Mutating a minibinder against a Vitis glutaredoxin domain-containing protein

Target sequence: MKCGITLTLFVLTASLCLPSSAAADHSSSDAAADFVKKTISSHKIAIFSKSYCPYCKRAKAVFKELNQVPYVVELDQREDGWNIQDALSGMVGRRTVPQVFINGKHIGGSDDTVEAYQSGDLAKLLGIAEEDSDDL

Starting binder sequence: SRERLREFERELERALEQGDVRGLKQFYYRMRQRPLTPERRQRFLRIMGRLVGLLEERQEGRGDERMFEQARREMFRFLRENPEL

This is the structural model for those sequences.
């Protein structure tokens, strides 16, 4: 009778090398993500900006026209600015500035802010719209 | 010293000519640990932040060449004004 069943244990192939290497970057990236979230939730108007950028200046000018004072984060003037930009880009899907938030809602960049201003939507979001042009 | 200054200038010029954003950021991190007054440190941060941002934007096809050249000139001027680095 056949009883010589050879041991074919080859399931020992290196099937799982899961080094826990992701832990090394958690502190700085987590801090940047937390800063972004806190900034957005803590301020009526938050703008992530670079001080030299004409698009950022345009977005700020919109709020000045509405007599609103945004909370501005100048990424180019912070030592952690690149970490913040990385975290922000992961949340909104693009690395460009400005990125504008109102009451926690992502408005978008400069063009989006200008468009929302010109349509009257920005004033409605800020609670400063007049009722004479309510469009139902 | 003058020799160190020339080394910094060559490193900076190489990174800018090659579009080496990572190298430019590494230059920034090394330089920020040098003994600078708070005023000079803030000015350095401002110029380098602009230069890095403008280089990144150039690589994404949104570059402003006039601003890039201005920031480049300001950075080299900063290095020459602070030879003790």
């Amino acid at each position: 009778m056949k009883c010589g069943i050879t041991l074919t244990l080859f399931v020992l192939t290196a099937s799982l090398c899961l080094p826990s290497s992701a832990a090394a970057d958690h502190s700085s990236s987590d801090a940047a993500a937390d800063f972004v979230k806190k900034t957005i939730s803590s301020h009526k108007i938050a703008i992530f900006s670079k001080s030299y950028c004409p698009y950022c200046k345009r977005a700020k000018a919109v709020f000045k026209e509405l007599n609103q004072v945004p909370y501005v984060v100048e990424l180019d003037q912070r030592e952690d600015g690149w970490n913040i930009q990385d975290a922000l880009s992961g949340m909104v899907g693009r690395r460009t500035v400005p990125q504008v938030f109102i009451n926690g809602k992502h408005i978008g960049g400069s063009d989006d802010t200008v468009e929302a201003y010109q349509s009257g939507d920005l004033a409605k979001l800020l609670g400063i719209a007049e009722e004479d042009s309510d469009d139902l | 010293s003058r020799e160190r200054l020339r080394e910094f200038e060559r490193e900076l010029e190489r990174a800018l000519e090659q579009g080496d954003v990572r190298g430019l950021k590494q230059f920034y991190y090394r330089m920020r640990q040098r003994p600078l007054t708070p005023e000079r440190r803030q000015r350095f941060l401002r110029i380098m932040g602009r230069l890095v941002g403008l280089l990144e934007e150039r690589q994404e096809g949104r570059g402003d060449e006039r601003m890039f050249e201005q920031a480049r000139r300001e950075m080299f001027r900063f290095l020459r004004e602070n030879p003790e680095l």

The site on this glutaredoxin domain-containing protein offers aromatic rings among charged residues. Binder K25, Y28 and Y29 in helix 2 and V52 in helix 3 gather around target W82. Binder R32 forms a salt bridge with target E79, while binder R50, L54 and E57 meet target Y52 in a loop.

All structures and binding changes here come from prediction, not measurement. Each variant is made from the working design, the best so far, which is initially the 85-residue starting binder. Mutated positions always belong to the binder.

1. Problem: R2 and R10 in helix 1 have no lasting contact with the target. What follows from R to P at position 2 and R to E at position 10? Solution: Predicted affinity is essentially unchanged, and the working design stays. Neither new residue engages the target, which may explain the tolerance.

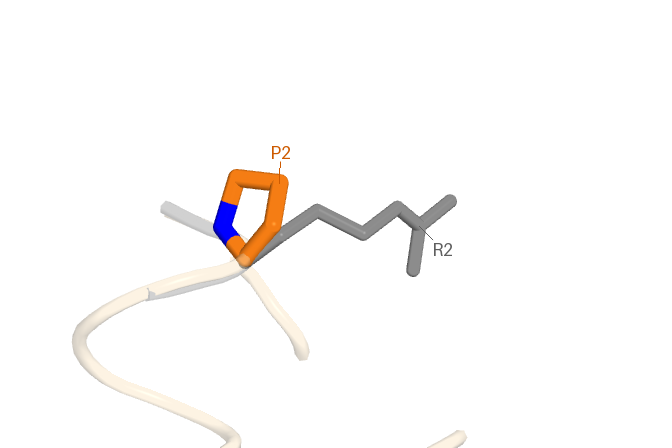
R to P at position 2, with the old binder overlaid on the new pose and no target residue near enough to draw; close-ups show old side chains gray, new ones orange and target residues blue. The close-ups each come from a single predicted structure, whose polar contacts are dashed; the text goes by what most predictions agree on, which may be fewer bonds.

2. Problem: In helix 3, Q42 has no stable target partner and R50 rests against target Y52; M67 in helix 4 meets target P54. What happens with Q to H at position 42, R to L at position 50 and M to R at position 67? Solution: Predicted affinity decreases sharply, and no reliable bound arrangement emerges. Shortening one packing side chain and charging another may disrupt this edge of the interface.

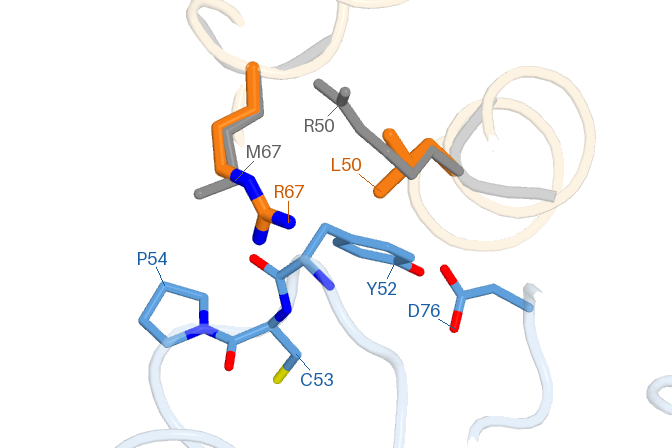
M to R at position 67 and R to L at position 50, overlaid on the earlier pose near target Y52 and P54.

3. Problem: Binder Y29 and V52 touch target W82, and R50 touches target Y52. How does the design fare with Y to L at position 29, R to F at position 50 and V to Y at position 52? Solution: It is expected to be a much weaker binder, with its placement uncertain. The replacements all offer nonpolar surface, so their shapes may be the difficulty.

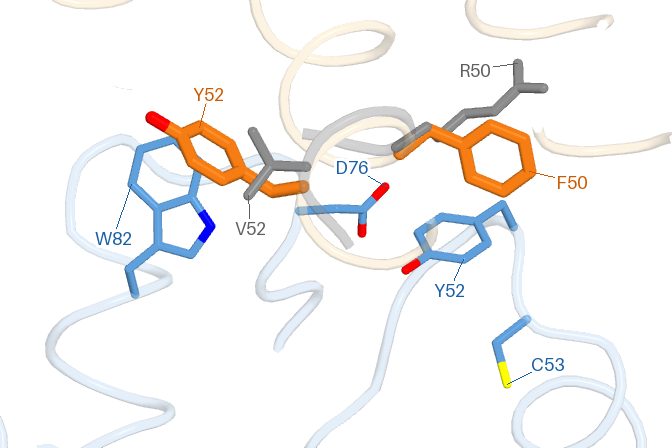
V to Y at position 52 and R to F at position 50, on the earlier pose near target Y52 and W82.

4. Problem: K25 lies against target W82, near the like charge of target R95. G53 in helix 3 grazes target K50 and Y52, and terminal L85 has no lasting contact. What about K to E at position 25, G to V at position 53 and L to F at position 85? Solution: Predicted affinity decreases greatly, leaving no dependable pose. Glutamate could relieve the repulsion, but lost lysine packing or crowding by valine may outweigh that.

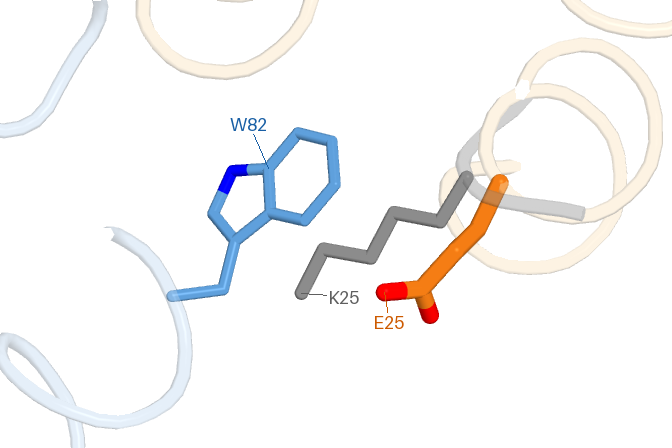
K to E at position 25, on the earlier pose beside target W82.

5. Problem: Y29 leans on target W82, while G53 only brushes target K50 and Y52. What do Y to I at position 29 and G to E at position 53 do? Solution: A much weaker binder is expected, and its position is unresolved. Plausible causes are the missing ring and a new negative charge near target D76.

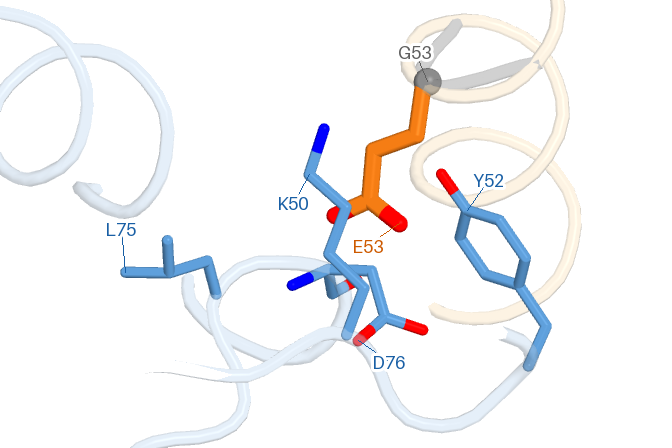
G to E at position 53, on the earlier pose near target K50, Y52, L75 and D76.

6. Problem: R46 in helix 3 skims target Q77, and M67 contacts target P54. What is the effect of R to S at position 46 and M to F at position 67? Solution: Predicted affinity decreases steeply, with no trustworthy pose. Such modest contacts do not readily explain so large a loss, though serine is less favorable in helices and removes positive charge near an acidic target loop.

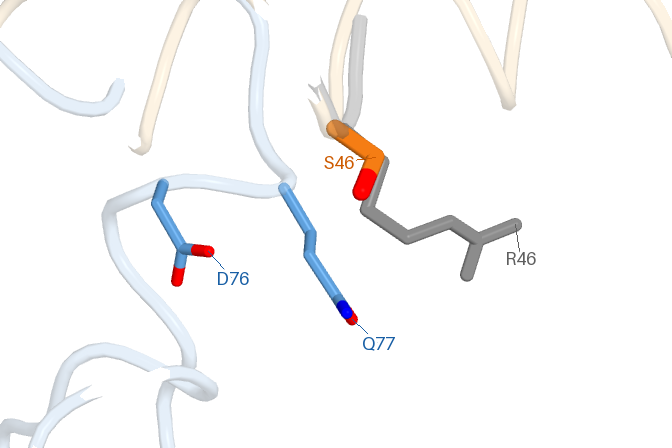
R to S at position 46, on the earlier pose near target D76 and Q77.

7. Problem: Binder Y29, R32 and L54 engage target W82, E79 and Y52, respectively. What comes of Y to Q at position 29, R to Q at position 32 and L to Y at position 54? Solution: The variant is expected to be a far weaker binder and cannot be placed reliably. Neutral glutamine replaces neither an aromatic face nor a salt bridge, which probably contributes.

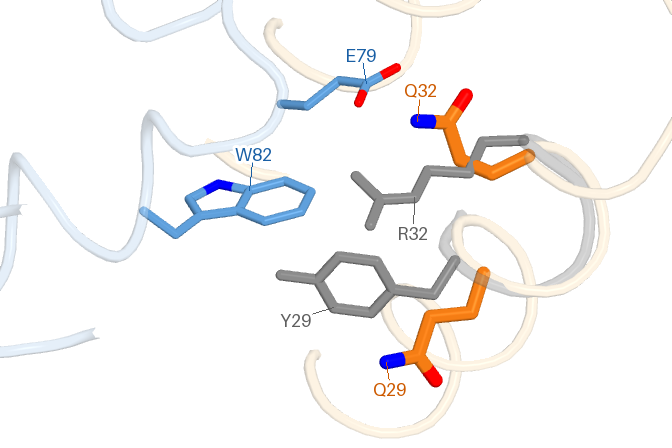
R to Q at position 32 and Y to Q at position 29, on the earlier pose near target E79 and W82.

8. Problem: M31 in helix 2 and R40 in helix 3 lack stable target contacts, while E57 hydrogen bonds to target Y52. What follows from M to L at position 31, R to Q at position 40 and E to D at position 57? Solution: Predicted affinity increases, and all three mutations enter the working design. L31 and Q40 remain unengaged, the shorter D57 only grazes target Y52, and binder Y28 gains a hydrogen bond to target E79. A subtle adjustment in fit may be responsible, but no single mutation can be credited.

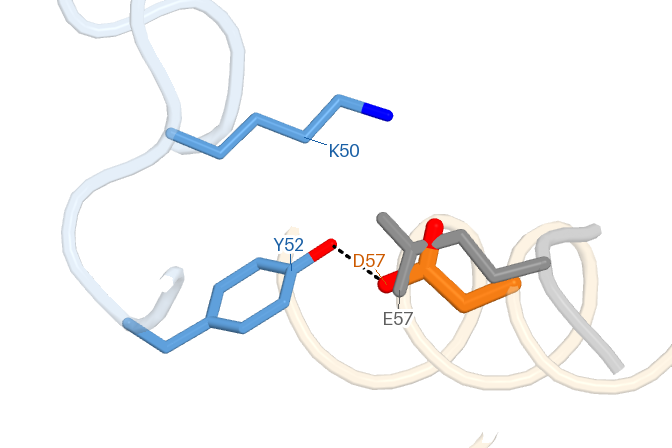
E to D at position 57, with target K50 and Y52.

9. Problem: R32 pairs with target E79, R41 in helix 3 lightly touches it, and V52 meets target W82. What happens with R to K at position 32, R to H at position 41 and V to E at position 52? Solution: Predicted affinity decreases sharply, and the pose is uncertain. Lysine preserves the positive charge, but pressing glutamate against tryptophan probably costs favorable interactions with water.

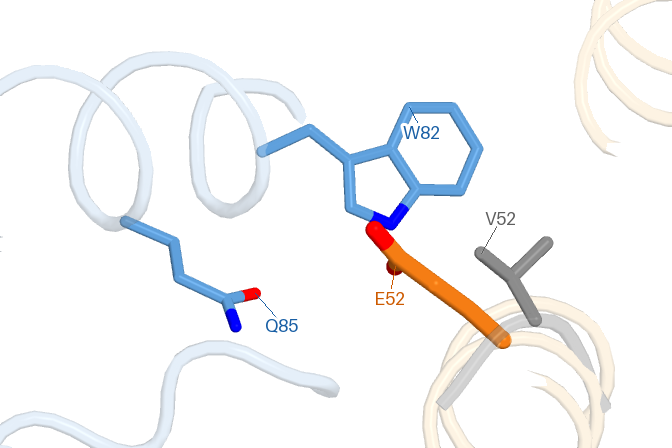
V to E at position 52, on the earlier pose near target W82 and Q85.

10. Problem: Y28 hydrogen bonds to target E79 and lies against target W82; G53 brushes target K50 and Y52. What about Y to H at position 28 and G to L at position 53? Solution: This is expected to be a weaker binder. H28 keeps the packing but loses the hydrogen bond, while L53 contacts target K50, L75, D76 and W82. Binder Y29, R50 and E56 gain polar links to target D25, D76 and Q85, respectively. However, Y29 leaves target W82 and binder L45 leaves target Q77 and R78, so the new contacts seem to be worth less than those displaced.

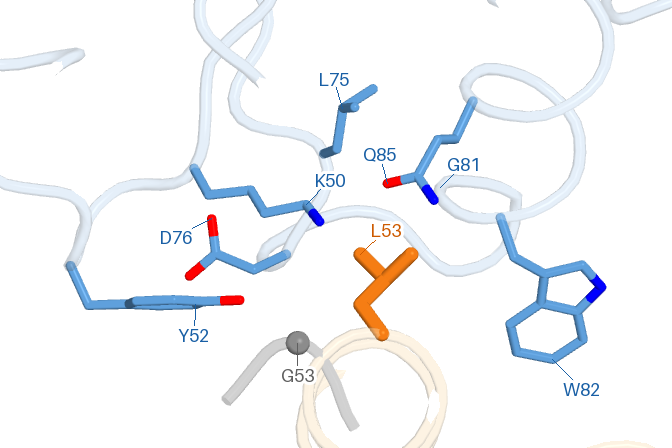
G to L at position 53, with target residues including K50, L75, D76 and W82.

11. Problem: In helix 3, V52 sits against target W82 and L54 against target Y52. How do V to F at position 52 and L to N at position 54 fare? Solution: A far weaker binder is expected, without a convincing pose. Phenylalanine may be too bulky here, and polar asparagine is probably a poor substitute for leucine against a ring.

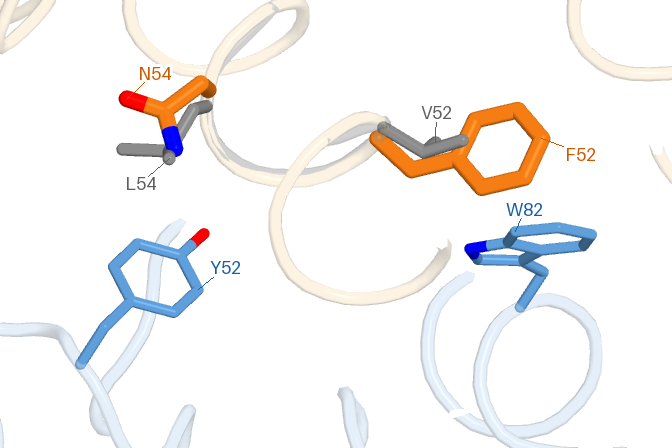
V to F at position 52 and L to N at position 54, on the earlier pose near target Y52 and W82.

12. Problem: K25 and Y28 flank target W82, Y28 also bonds to target E79, and loop residue R62 touches target T96. What results from K to E at position 25, Y to F at position 28 and R to E at position 62? Solution: Predicted affinity decreases greatly, and no arrangement is well supported. Phenylalanine lacks tyrosine's hydrogen-bonding hydroxyl, and the charge reversals may also hurt.

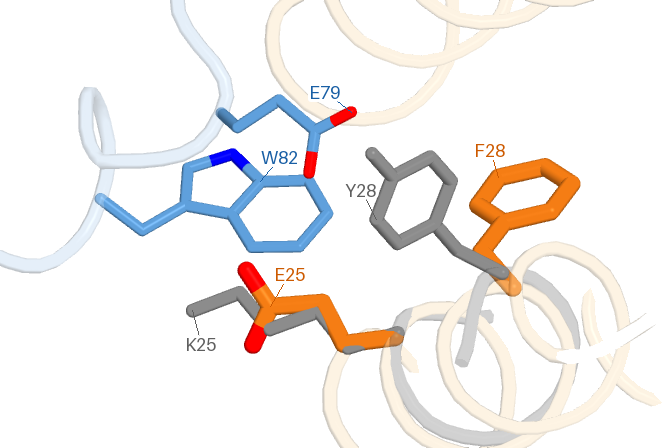
K to E at position 25 and Y to F at position 28, on the earlier pose near target E79 and W82.

13. Problem: R32 pairs with target E79, and L54 rests on target Y52. What do R to Q at position 32 and L to N at position 54 do? Solution: The result is expected to be a much weaker binder, of uncertain placement. Neutral amides would sacrifice charge pairing in one region and nonpolar packing in another; either could matter.

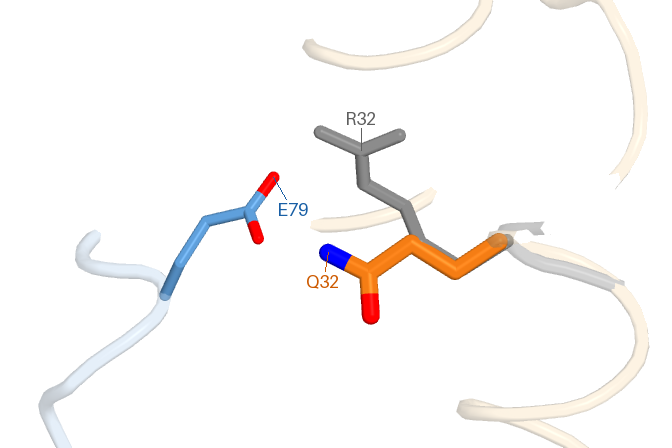
R to Q at position 32, on the earlier pose beside target E79.

14. Problem: K25 contacts target W82, and G49 in helix 3 just reaches target D76. What follows from K to V at position 25 and G to N at position 49? Solution: Predicted affinity decreases steeply, with no dependable pose. Valine may be too short to reach the ring, and asparagine may crowd a spot where glycine allows close approach.

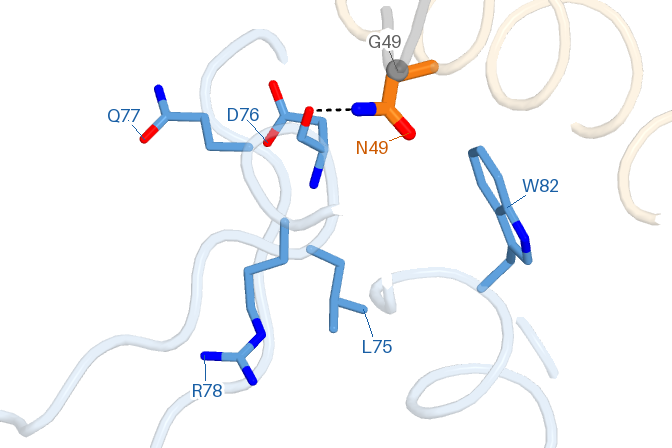
G to N at position 49, with target L75, D76, Q77, R78 and W82.

15. Problem: Neither R10 in helix 1 nor F44 in helix 3 holds a target contact. What happens with R to E at position 10 and F to L at position 44? Solution: The variant is expected to be a stronger binder and becomes the working design. Neither replacement engages the target, so their contacts do not explain the gain. E10 also appears in variant 1 without benefit, hinting at a role for L44, but the differing backgrounds leave that open.

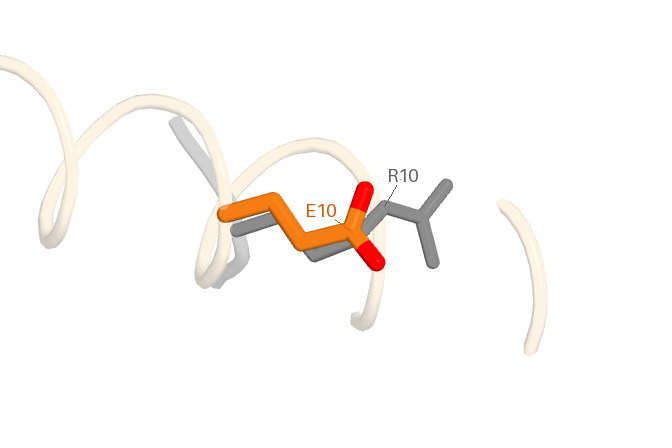
R to E at position 10, with no target residue near enough to draw.

16. Problem: R32 lies against and pairs with target E79, L45 in helix 3 covers target Q77, R78 and E79, and M67 now grazes target Y52. What about R to K at position 32, L to R at position 45 and M to V at position 67? Solution: Predicted affinity decreases sharply. K32 keeps the salt bridge without the packing, R45 hydrogen bonds to the backbone of target R78 and touches target W82, and V67 has no lasting contact. Binder E56 also loses a salt bridge to target K50. The new contacts apparently cannot repay these losses.

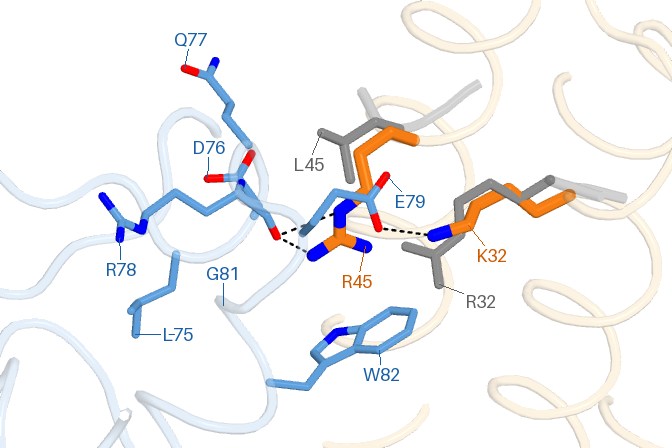
L to R at position 45 and R to K at position 32, with target residues including Q77, R78, E79 and W82.

17. Problem: R32 pairs with target E79, V52 meets target W82, and E56 in helix 3 bridges target K50 and R95. What comes of R to H at position 32, V to F at position 52 and E to D at position 56? Solution: A much weaker binder is expected, and the pose shifts. H32 hydrogen bonds to target E79, while D56 keeps the salt bridges and bonds to target Q85. Binder V21, F52 and D56 touch target W82, the G53 backbone bonds to target Y52, and D57 pairs with target K50. Binder K25 no longer sits near target R95, but Y28 and Y29 both leave target W82. Losing that aromatic packing and the arginine salt bridge probably outweighs the gains.

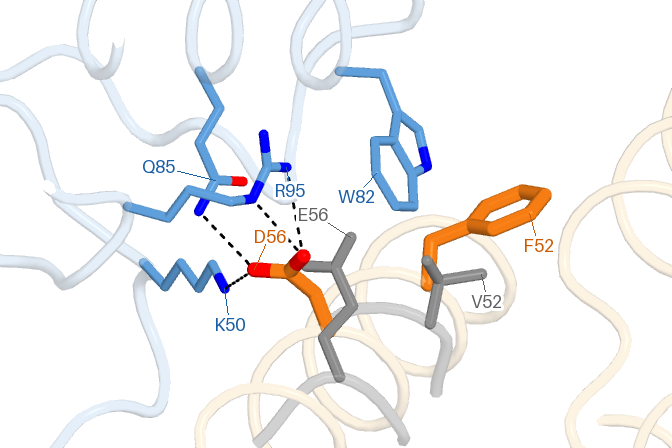
E to D at position 56 and V to F at position 52, with target K50, W82, Q85 and R95.

The best design is variant 15, expected to be a much stronger binder than the start. It carries R to E at position 10, M to L at position 31, R to Q at position 40, F to L at position 44 and E to D at position 57.

Final binder sequence: SRERLREFEEELERALEQGDVRGLKQFYYRLRQRPLTPEQRQRLLRIMGRLVGLLEDRQEGRGDERMFEQARREMFRFLRENPEL

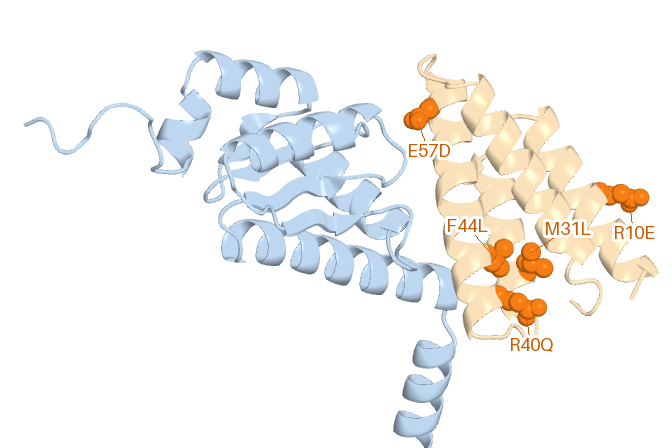
The whole final complex, with the target pale blue, the binder pale orange and side chains that differ from the start as orange spheres.

The predictions favor surrounding target W82 with binder tyrosines at 28 and 29, a compact valine at 52 and the long side chain of K25. Target E79 is best served by binder arginines at 32 and 41 and the hydroxyl of Y28, with L45 lying along the same target loop. Binder R50 and L54 supply packing against target Y52, and an acidic side chain at 56 pairs with target K50 and R95.

Because mutations come in groups, these individual preferences are inferences. The predictions disfavor variants that put bulk or charge at binder position 52, replace R32 or the tyrosines, make positions 45 or 54 polar, or add side chains at G49 and G53. They favor preserving the central contacts and making adjustments at the rim or away from the interface.